# Editing an antibody Fv against cuticular protein 47Eg

The target was *Drosophila melanogaster* cuticular protein 47Eg: NEDANVLRAEQQVNVDGFAYAVELDNSVNVQQKGDLNGEEWVVKGSQSWTSPENVPVSIQYIADANGYQVVSANPPLPTPPPIPEAIQRSLEYIAAHPPSQ

Starting Fv, numbered sequentially along each chain: VH: QVQLVQSGAEVKKPGSSVKVSCKASGGTLSNYAIHWVRQAPGQGLEWMGEIVPTVGHTDYNQRFKGRVTITADESTSTAYMELSSLRSEDTAVYYCARGTFLFISSDFDIWGQGTLVTVSS VL: DIVMTQTPLSLSVTPGQPASISCRSSQSLTLTFFPRTLHWYLQKPGQSPQLLIYEVSNRASGVPDRFSGSGSGTDFTLKISRVEAEDVGVYYCMQDLLSPDTFGQGTKLEIK

This is the structural model for those sequences.
Amino acid sequence: NEDANVLRAEQQVNVDGFAYAVELDNSVNVQQKGDLNGEEWVVKGSQSWTSPENVPVSIQYIADANGYQVVSANPPLPTPPPIPEAIQRSLEYIAAHPPSQ
Amino acid sequence: QVQLVQSGAEVKKPGSSVKVSCKASGGTLSNYAIHWVRQAPGQGLEWMGEIVPTVGHTDYNQRFKGRVTITADESTSTAYMELSSLRSEDTAVYYCARGTFLFISSDFDIWGQGTLVTVSS
Amino acid sequence: DIVMTQTPLSLSVTPGQPASISCRSSQSLTLTFFPRTLHWYLQKPGQSPQLLIYEVSNRASGVPDRFSGSGSGTDFTLKISRVEAEDVGVYYCMQDLLSPDTFGQGTKLEIK
């Protein structure tokens, strides 16, 4: 995953929110948006890929004041997943660049 | 087929609170968001907020600033909306609606029948 | 908040004739391969709203093909190719790109 190439990338950034989509050549697709709800950011995201066994995998998540939580996973996950790197980078970017920018 | 069944009409005095229930029949709330939308008489639709019951996420329209609380009980497949400090302007039909959880886009594919809340002295 | 502006607010149509309803957003709602966050609802007299068109152009289950949606950026259109008596009601566009979700003012469709 670290060496995958970007096939498509798209973003829209506004004062009150952002939307972001990336497709990689290794079947990874990430779609995510963030909204400023009052004074706190809420990030909602979807990530999908095809496993080495050719099984489609998808997760949907929310990252907010309560942290990162998986809302849906298909196939079901045996343990809570780690925070996706794209989400971690988005959270770090938002913390470093307050919404008024 | 999943249906959203809401509690019955209520008449309330200004300054009181109302709590409207929304029960999913023939299905669960798992993997869905429940939204609340109101409609004052002769007026359009106004989004009030949402809950994602499986994780407890809520989001509120800031126009209601602290007067709305949305909760859910997964064991009974029921969501609730409580509106406090009622005013005459809060007289409206209150709808719950299910959003297909493609987290980025929430089209409301199933709506409850609506609950009339009348605020009068 | 993203403001959604519908025109016209009222429309009187002879059965069998086409109808067109415009919805304009105060901010762009479109990315190329991102789910489009503009939806249309119909509220028939005395009923709850029902989903009509989702993500700009997709008809909800059971919606006749005489209904179509189009648009991009800030300008979106709902078209009915041949209006029927059962189409009366109020049509609302809605965006959910940014919180809070917001609706247009509604367009009341009546039969002449």

All structures and binding effects here are computed predictions that await experimental testing.

## 1. VH T54M/H57N and VL F34Q/S99Y

VH Thr54 grazed target Val71, while VH His57 contacted target Val42, Lys44, Ile62 and Asp64. VL Phe34 covered target Ala19, Tyr20, Ala21 and Gln32, and VL Ser99 touched target Asp35.

The combination was predicted to be harmless, leaving the starting design in place. VH Met54 packed against target Val71, and VH Asn57 and VL Tyr99 hydrogen-bonded to target Lys44, perhaps offsetting the packing lost with VL Phe34.

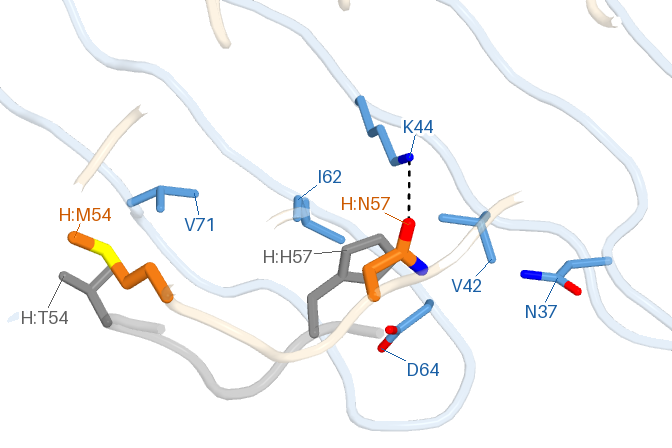
VH T54M/H57N near target Lys44, Asp64 and Val71, with old side chains gray, new ones orange and target residues blue. Throughout, dashed lines are the polar contacts of just the one model drawn; a bond that most other predictions lack is treated as absent in the text.

## 2. VL L97H

VL Leu97 made a backbone hydrogen bond with target Lys33. Histidine was predicted to be harmless but was not kept. It bonded to target Gln12 instead, apparently an even exchange.

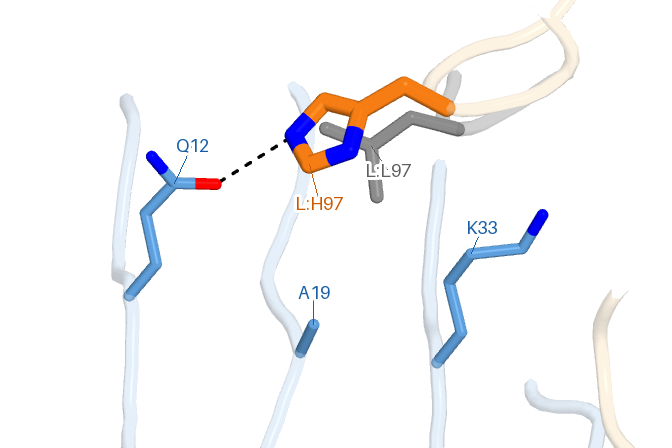
VL L97H with target Gln12, Ala19 and Lys33.

## 3. VH E50Q/T54L/F101L and VL L98K

VH Glu50 formed a salt bridge with target Lys44. VH Phe101 contacted target Gln60, Ile62 and Val71, VH Thr54 brushed that valine, and VL Leu98 rested on target Gly17.

Predicted to be harmless, this mutant was set aside. Neighbors seemed to compensate: VH Asp59 took over the salt bridge, and VH Leu102 reached target Val71 as VH Leu101 disengaged. VL Lys98 paired with target Asp16.

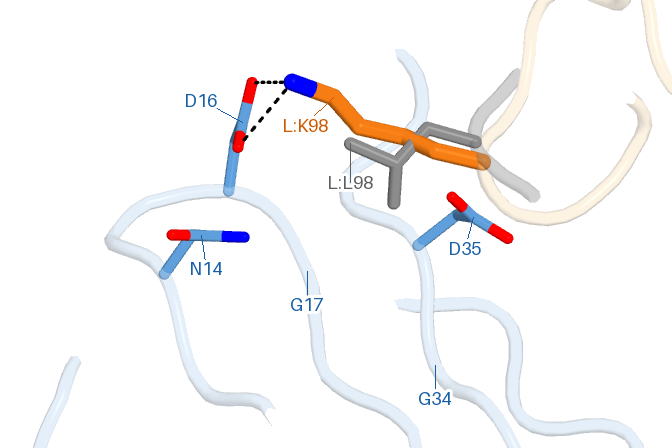
VL L98K with target Asp16, Gly17 and Asp35.

## 4. VL F34N

VL Phe34 lay across target strand residues Ala19, Tyr20, Ala21 and Gln32. Replacing it was predicted to be harmful, so phenylalanine stayed.

Asparagine made only a backbone hydrogen bond with target Gln31; a small amide probably could not cover the surface the ring had buried. Glutamine had lost the same packing in mutant 1, where accompanying edits may have masked the cost.

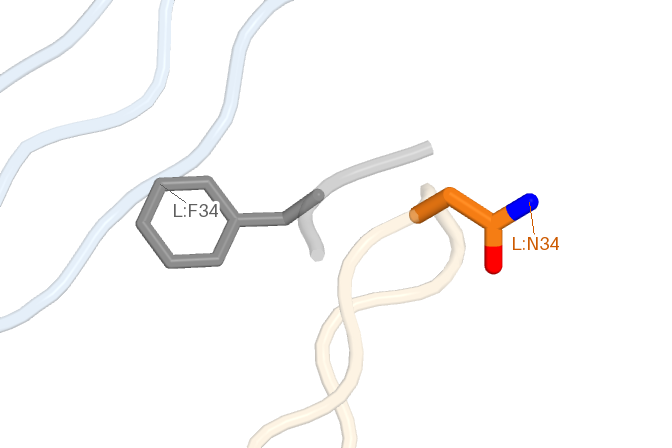
VL F34N, with the old binder superimposed on the new pose.

## 5. VH I104M and VL L31H/T32L/L98K

VH Ile104 contacted target Gln31 and Lys33. In VL, Leu31 packed against target Glu10 and Ala19, Thr32 hydrogen-bonded to that glutamate, and Leu98 touched target Gly17.

Together the edits were predicted to be harmless, and none was retained. VL His31 and Leu32 only skimmed the target, a loss possibly balanced by VH Met104 packing against target Lys33 and VL Lys98 pairing with target Asp16.

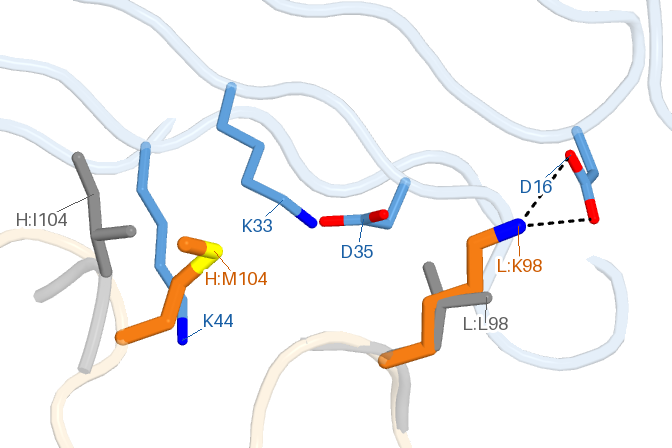
VH I104M and VL L98K near target Lys33 and Asp16, with the old binder overlaid on the new pose.

## 6. VH F103L/I104V and VL L98H

VH Phe103 lay against target Lys44, Gly45, Ser46 and Gln60. VH Ile104 met target Gln31 and Lys33, and VL Leu98 met target Gly17.

This mutant was predicted to be helpful and became the best design so far. VH Leu103 made a backbone hydrogen bond with target Gln60 and reached target Tyr61, Ile62 and Val71, while VH Val104 touched target Gly45. VL His98 added packing against target Phe18 and a hydrogen bond to target Asp35. Both leucine's hydrophobic fit and histidine's polar ring may have contributed, but neither was tested alone.

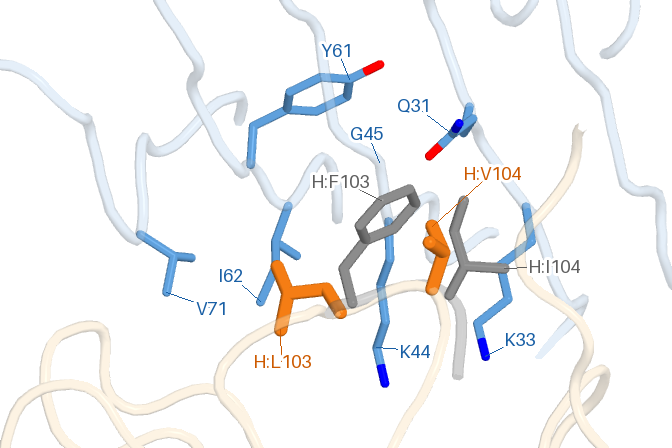
VH F103L/I104V with target Gly45, Tyr61, Ile62 and Val71.

## 7. VH L102N

VH Leu102 had only glancing contact with target Gln60. The edit was predicted to be harmless and was not adopted. Asparagine merely brushed target Gln31, Ser46 and Gln60, suggesting a peripheral position.

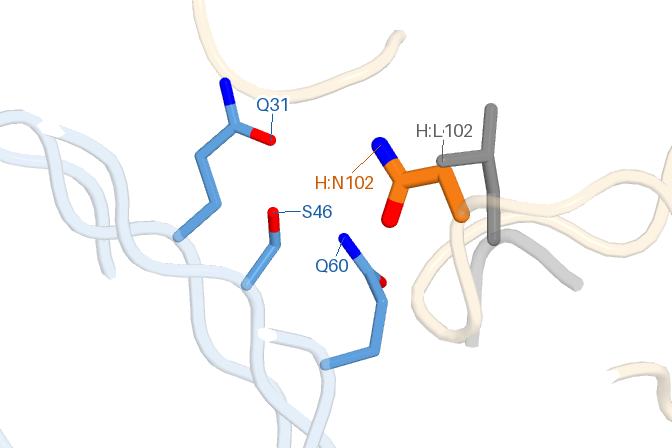
VH L102N with target Gln31, Ser46 and Gln60.

## 8. VL S99L

VL Ser99 met target Asp35 through packing and a backbone hydrogen bond. Leucine, predicted to be helpful, was carried forward.

It preserved both interactions and also reached target Asn37, while VH Asp59 gained a salt bridge with target Lys44. The larger side chain may have improved the local fit without disturbing the backbone bond.

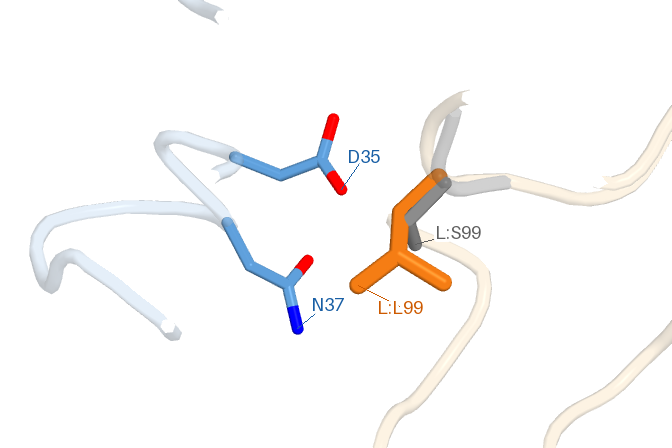
VL S99L with target Asp35 and Asn37.

## 9. VH L102N

In the updated design, VH Leu102 still grazed target Gln60. Again asparagine was predicted to be harmless and was left out. Its contact stayed just as faint, which probably made its polarity unimportant.

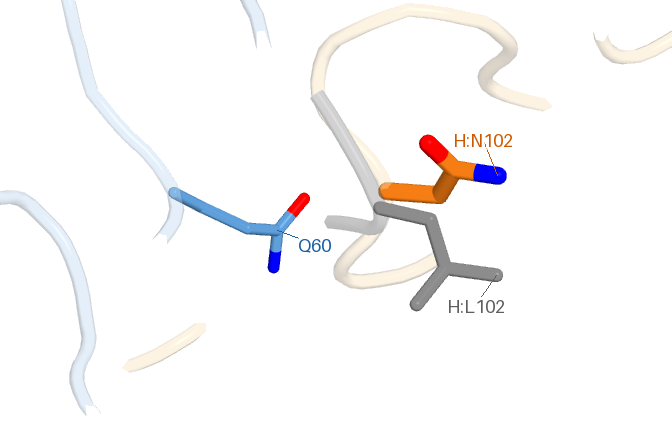
VH L102N beside target Gln60.

## 10. VH F101A/L102N and VL R36I/V56A

VH Phe101 packed against target Val71, and VH Leu102 brushed target Gln60. Neither VL Arg36 nor VL Val56 touched the target consistently.

The set was predicted to be helpful, and all four edits entered the best design so far. The new side chains made little or no contact, so direct interactions did not explain the gain. VH Leu103 shifted from target Gly45 toward Ile62 and Val71, but it had also done so in mutant 9 without benefit.

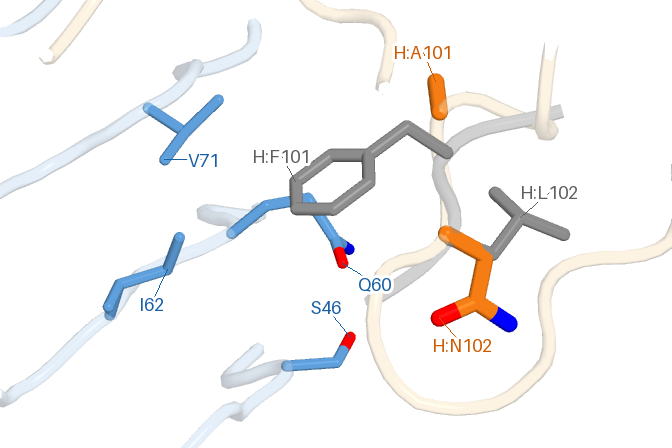
VH F101A/L102N with target Ser46, Gln60, Ile62 and Val71.

## 11. VH A101F/L103F and VL T32E/H98F

VH Ala101 grazed target Gln60, while VH Leu103 bonded to it and packed against target Tyr61, Ile62 and Val71. VL Thr32 touched target Glu10, and VL His98 hydrogen-bonded to target Asp35.

These edits were predicted to be harmful and were discarded. The phenylalanines all found packing partners, but the hydrogen bonds from VH 103 and VL 98 disappeared. VL Glu32 also placed a negative charge beside target Glu10. Repulsion, lost bonds or both could have been responsible.

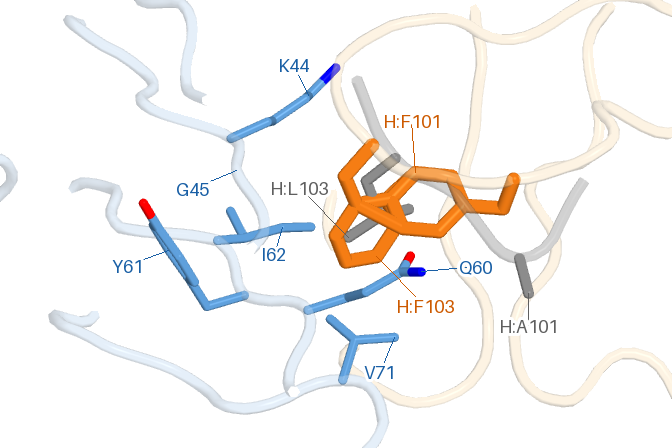
VH A101F/L103F with target Lys44, Gln60, Tyr61 and Ile62.

## 12. VH V55I

VH Val55 sat against target Gln69 and Val71. Enlarging it was predicted to be harmless, and valine remained. Isoleucine additionally reached target Ile62, perhaps adding little because other binder residues already covered it.

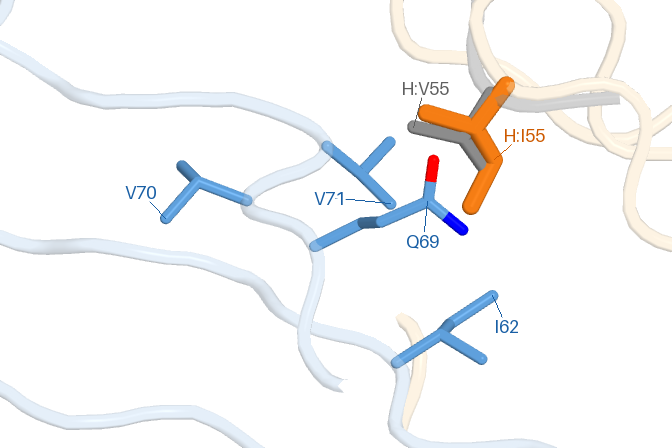
VH V55I with target Ile62, Gln69 and Val71.

## 13. VH L103Y and VL Q27H/L99N

VH Leu103 contacted target Gln60, Tyr61, Ile62 and Val71. VL Gln27 hydrogen-bonded to target Asn14, and VL Leu99 spanned target Asp35 and Asn37.

The mutant, predicted to be harmful, was dropped. VH Tyr103 kept the backbone bond but lost target Tyr61 and Ile62, VL His27 scarcely reached target Asn14, and VL Asn99 lost target Asn37. The cost may have been shared among these sites.

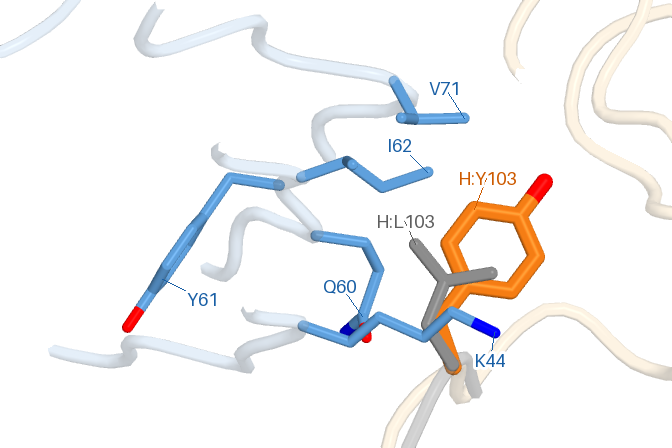
VH L103Y with target Gln60, Tyr61, Ile62 and Val71.

## 14. VH H57M and VL F34T/L97V/H98R

VH His57 hydrogen-bonded to target Asp64, as VL His98 did to target Asp35. VL Phe34 covered target Ala19–Ala21 and Gln31–Lys33, whereas VL Leu97 made only faint contacts.

This combination was predicted to be harmful and went no further. VH Met57 lost the hydrogen bond, VL Thr34 touched only target Ala21, and VL Val97 remained marginal. VL Arg98 formed salt bridges with target Asp16 and Asp35, apparently insufficient compensation. Mutant 4 made the missing phenyl ring a plausible contributor.

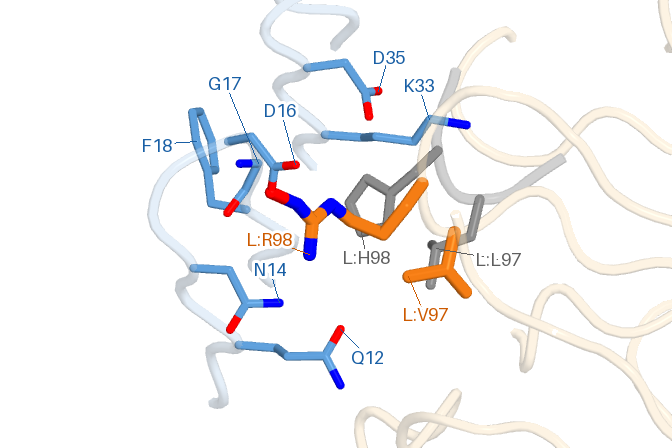
VL L97V/H98R with target Asp16, Gly17, Lys33 and Asp35.

## 15. VL S28T/T32N/L99T

VL Ser28 brushed target Gln12, VL Thr32 touched target Glu10, and VL Leu99 contacted target Asp35 and Asn37.

The edits were predicted to be harmless but were not kept. VL Thr28 and Asn32 matched the earlier contacts. VL Thr99 held the backbone bond to target Asp35 but lost target Asn37, and VH Asp59 lost its salt bridge. Those gains from mutant 8 thus seemed dispensable here, leaving leucine's advantage only partly explained.

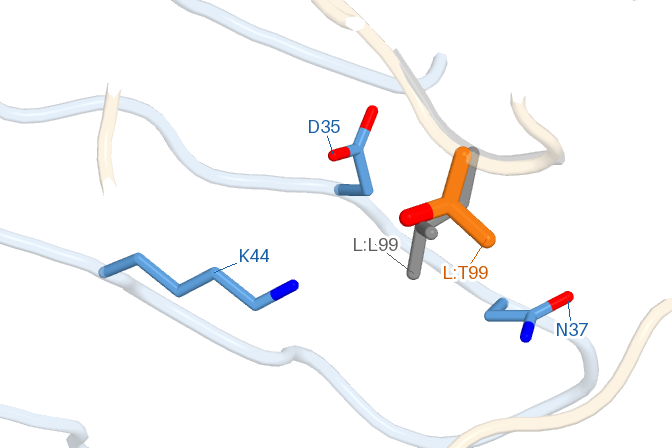
VL L99T with target Asp35, Asn37 and Lys44.

## The overall best design

The best design combined VH F101A/L102N/F103L/I104V with VL R36I/V56A/L98H/S99L and was predicted to be far better than the start: VH: QVQLVQSGAEVKKPGSSVKVSCKASGGTLSNYAIHWVRQAPGQGLEWMGEIVPTVGHTDYNQRFKGRVTITADESTSTAYMELSSLRSEDTAVYYCARGTANLVSSDFDIWGQGTLVTVSS VL: DIVMTQTPLSLSVTPGQPASISCRSSQSLTLTFFPITLHWYLQKPGQSPQLLIYEASNRASGVPDRFSGSGSGTDFTLKISRVEAEDVGVYYCMQDLHLPDTFGQGTKLEIK

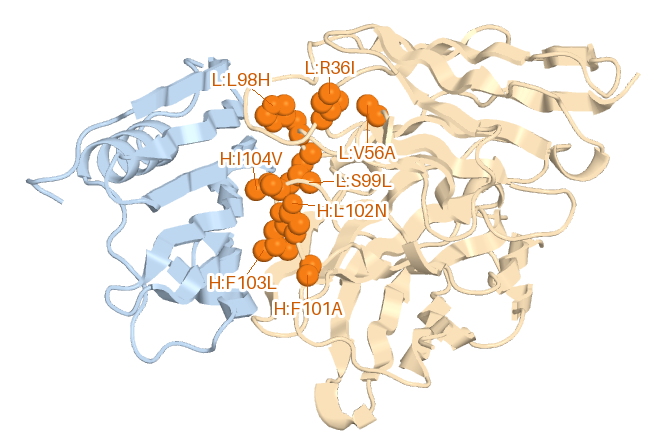
The final complex, with the target pale blue, the binder pale orange and the changed side chains as orange spheres.

## What the target wants

The predictions favored hydrophobic coverage of the target's strands, supported by hydrogen bonds. Single edits supported phenylalanine at VL 34, over target Ala19–Ala21, and leucine over serine at VL 99, beside target Asp35 and Asn37. Grouped edits suggested leucine at VH 103, against target Gln60–Ile62 and Val71, and histidine at VL 98, where it both packed and bonded to target Asp35. The favored design also kept VH His57 against target Asp64, and acidic VH Glu50 and Asp59 beside target Lys44. VH 101 and 102 needed no large hydrophobic side chain.

The predictions disfavored small polar residues at VL 34 and, less certainly, aromatic rings at VH 103 and a negative charge at VL 32 beside target Glu10.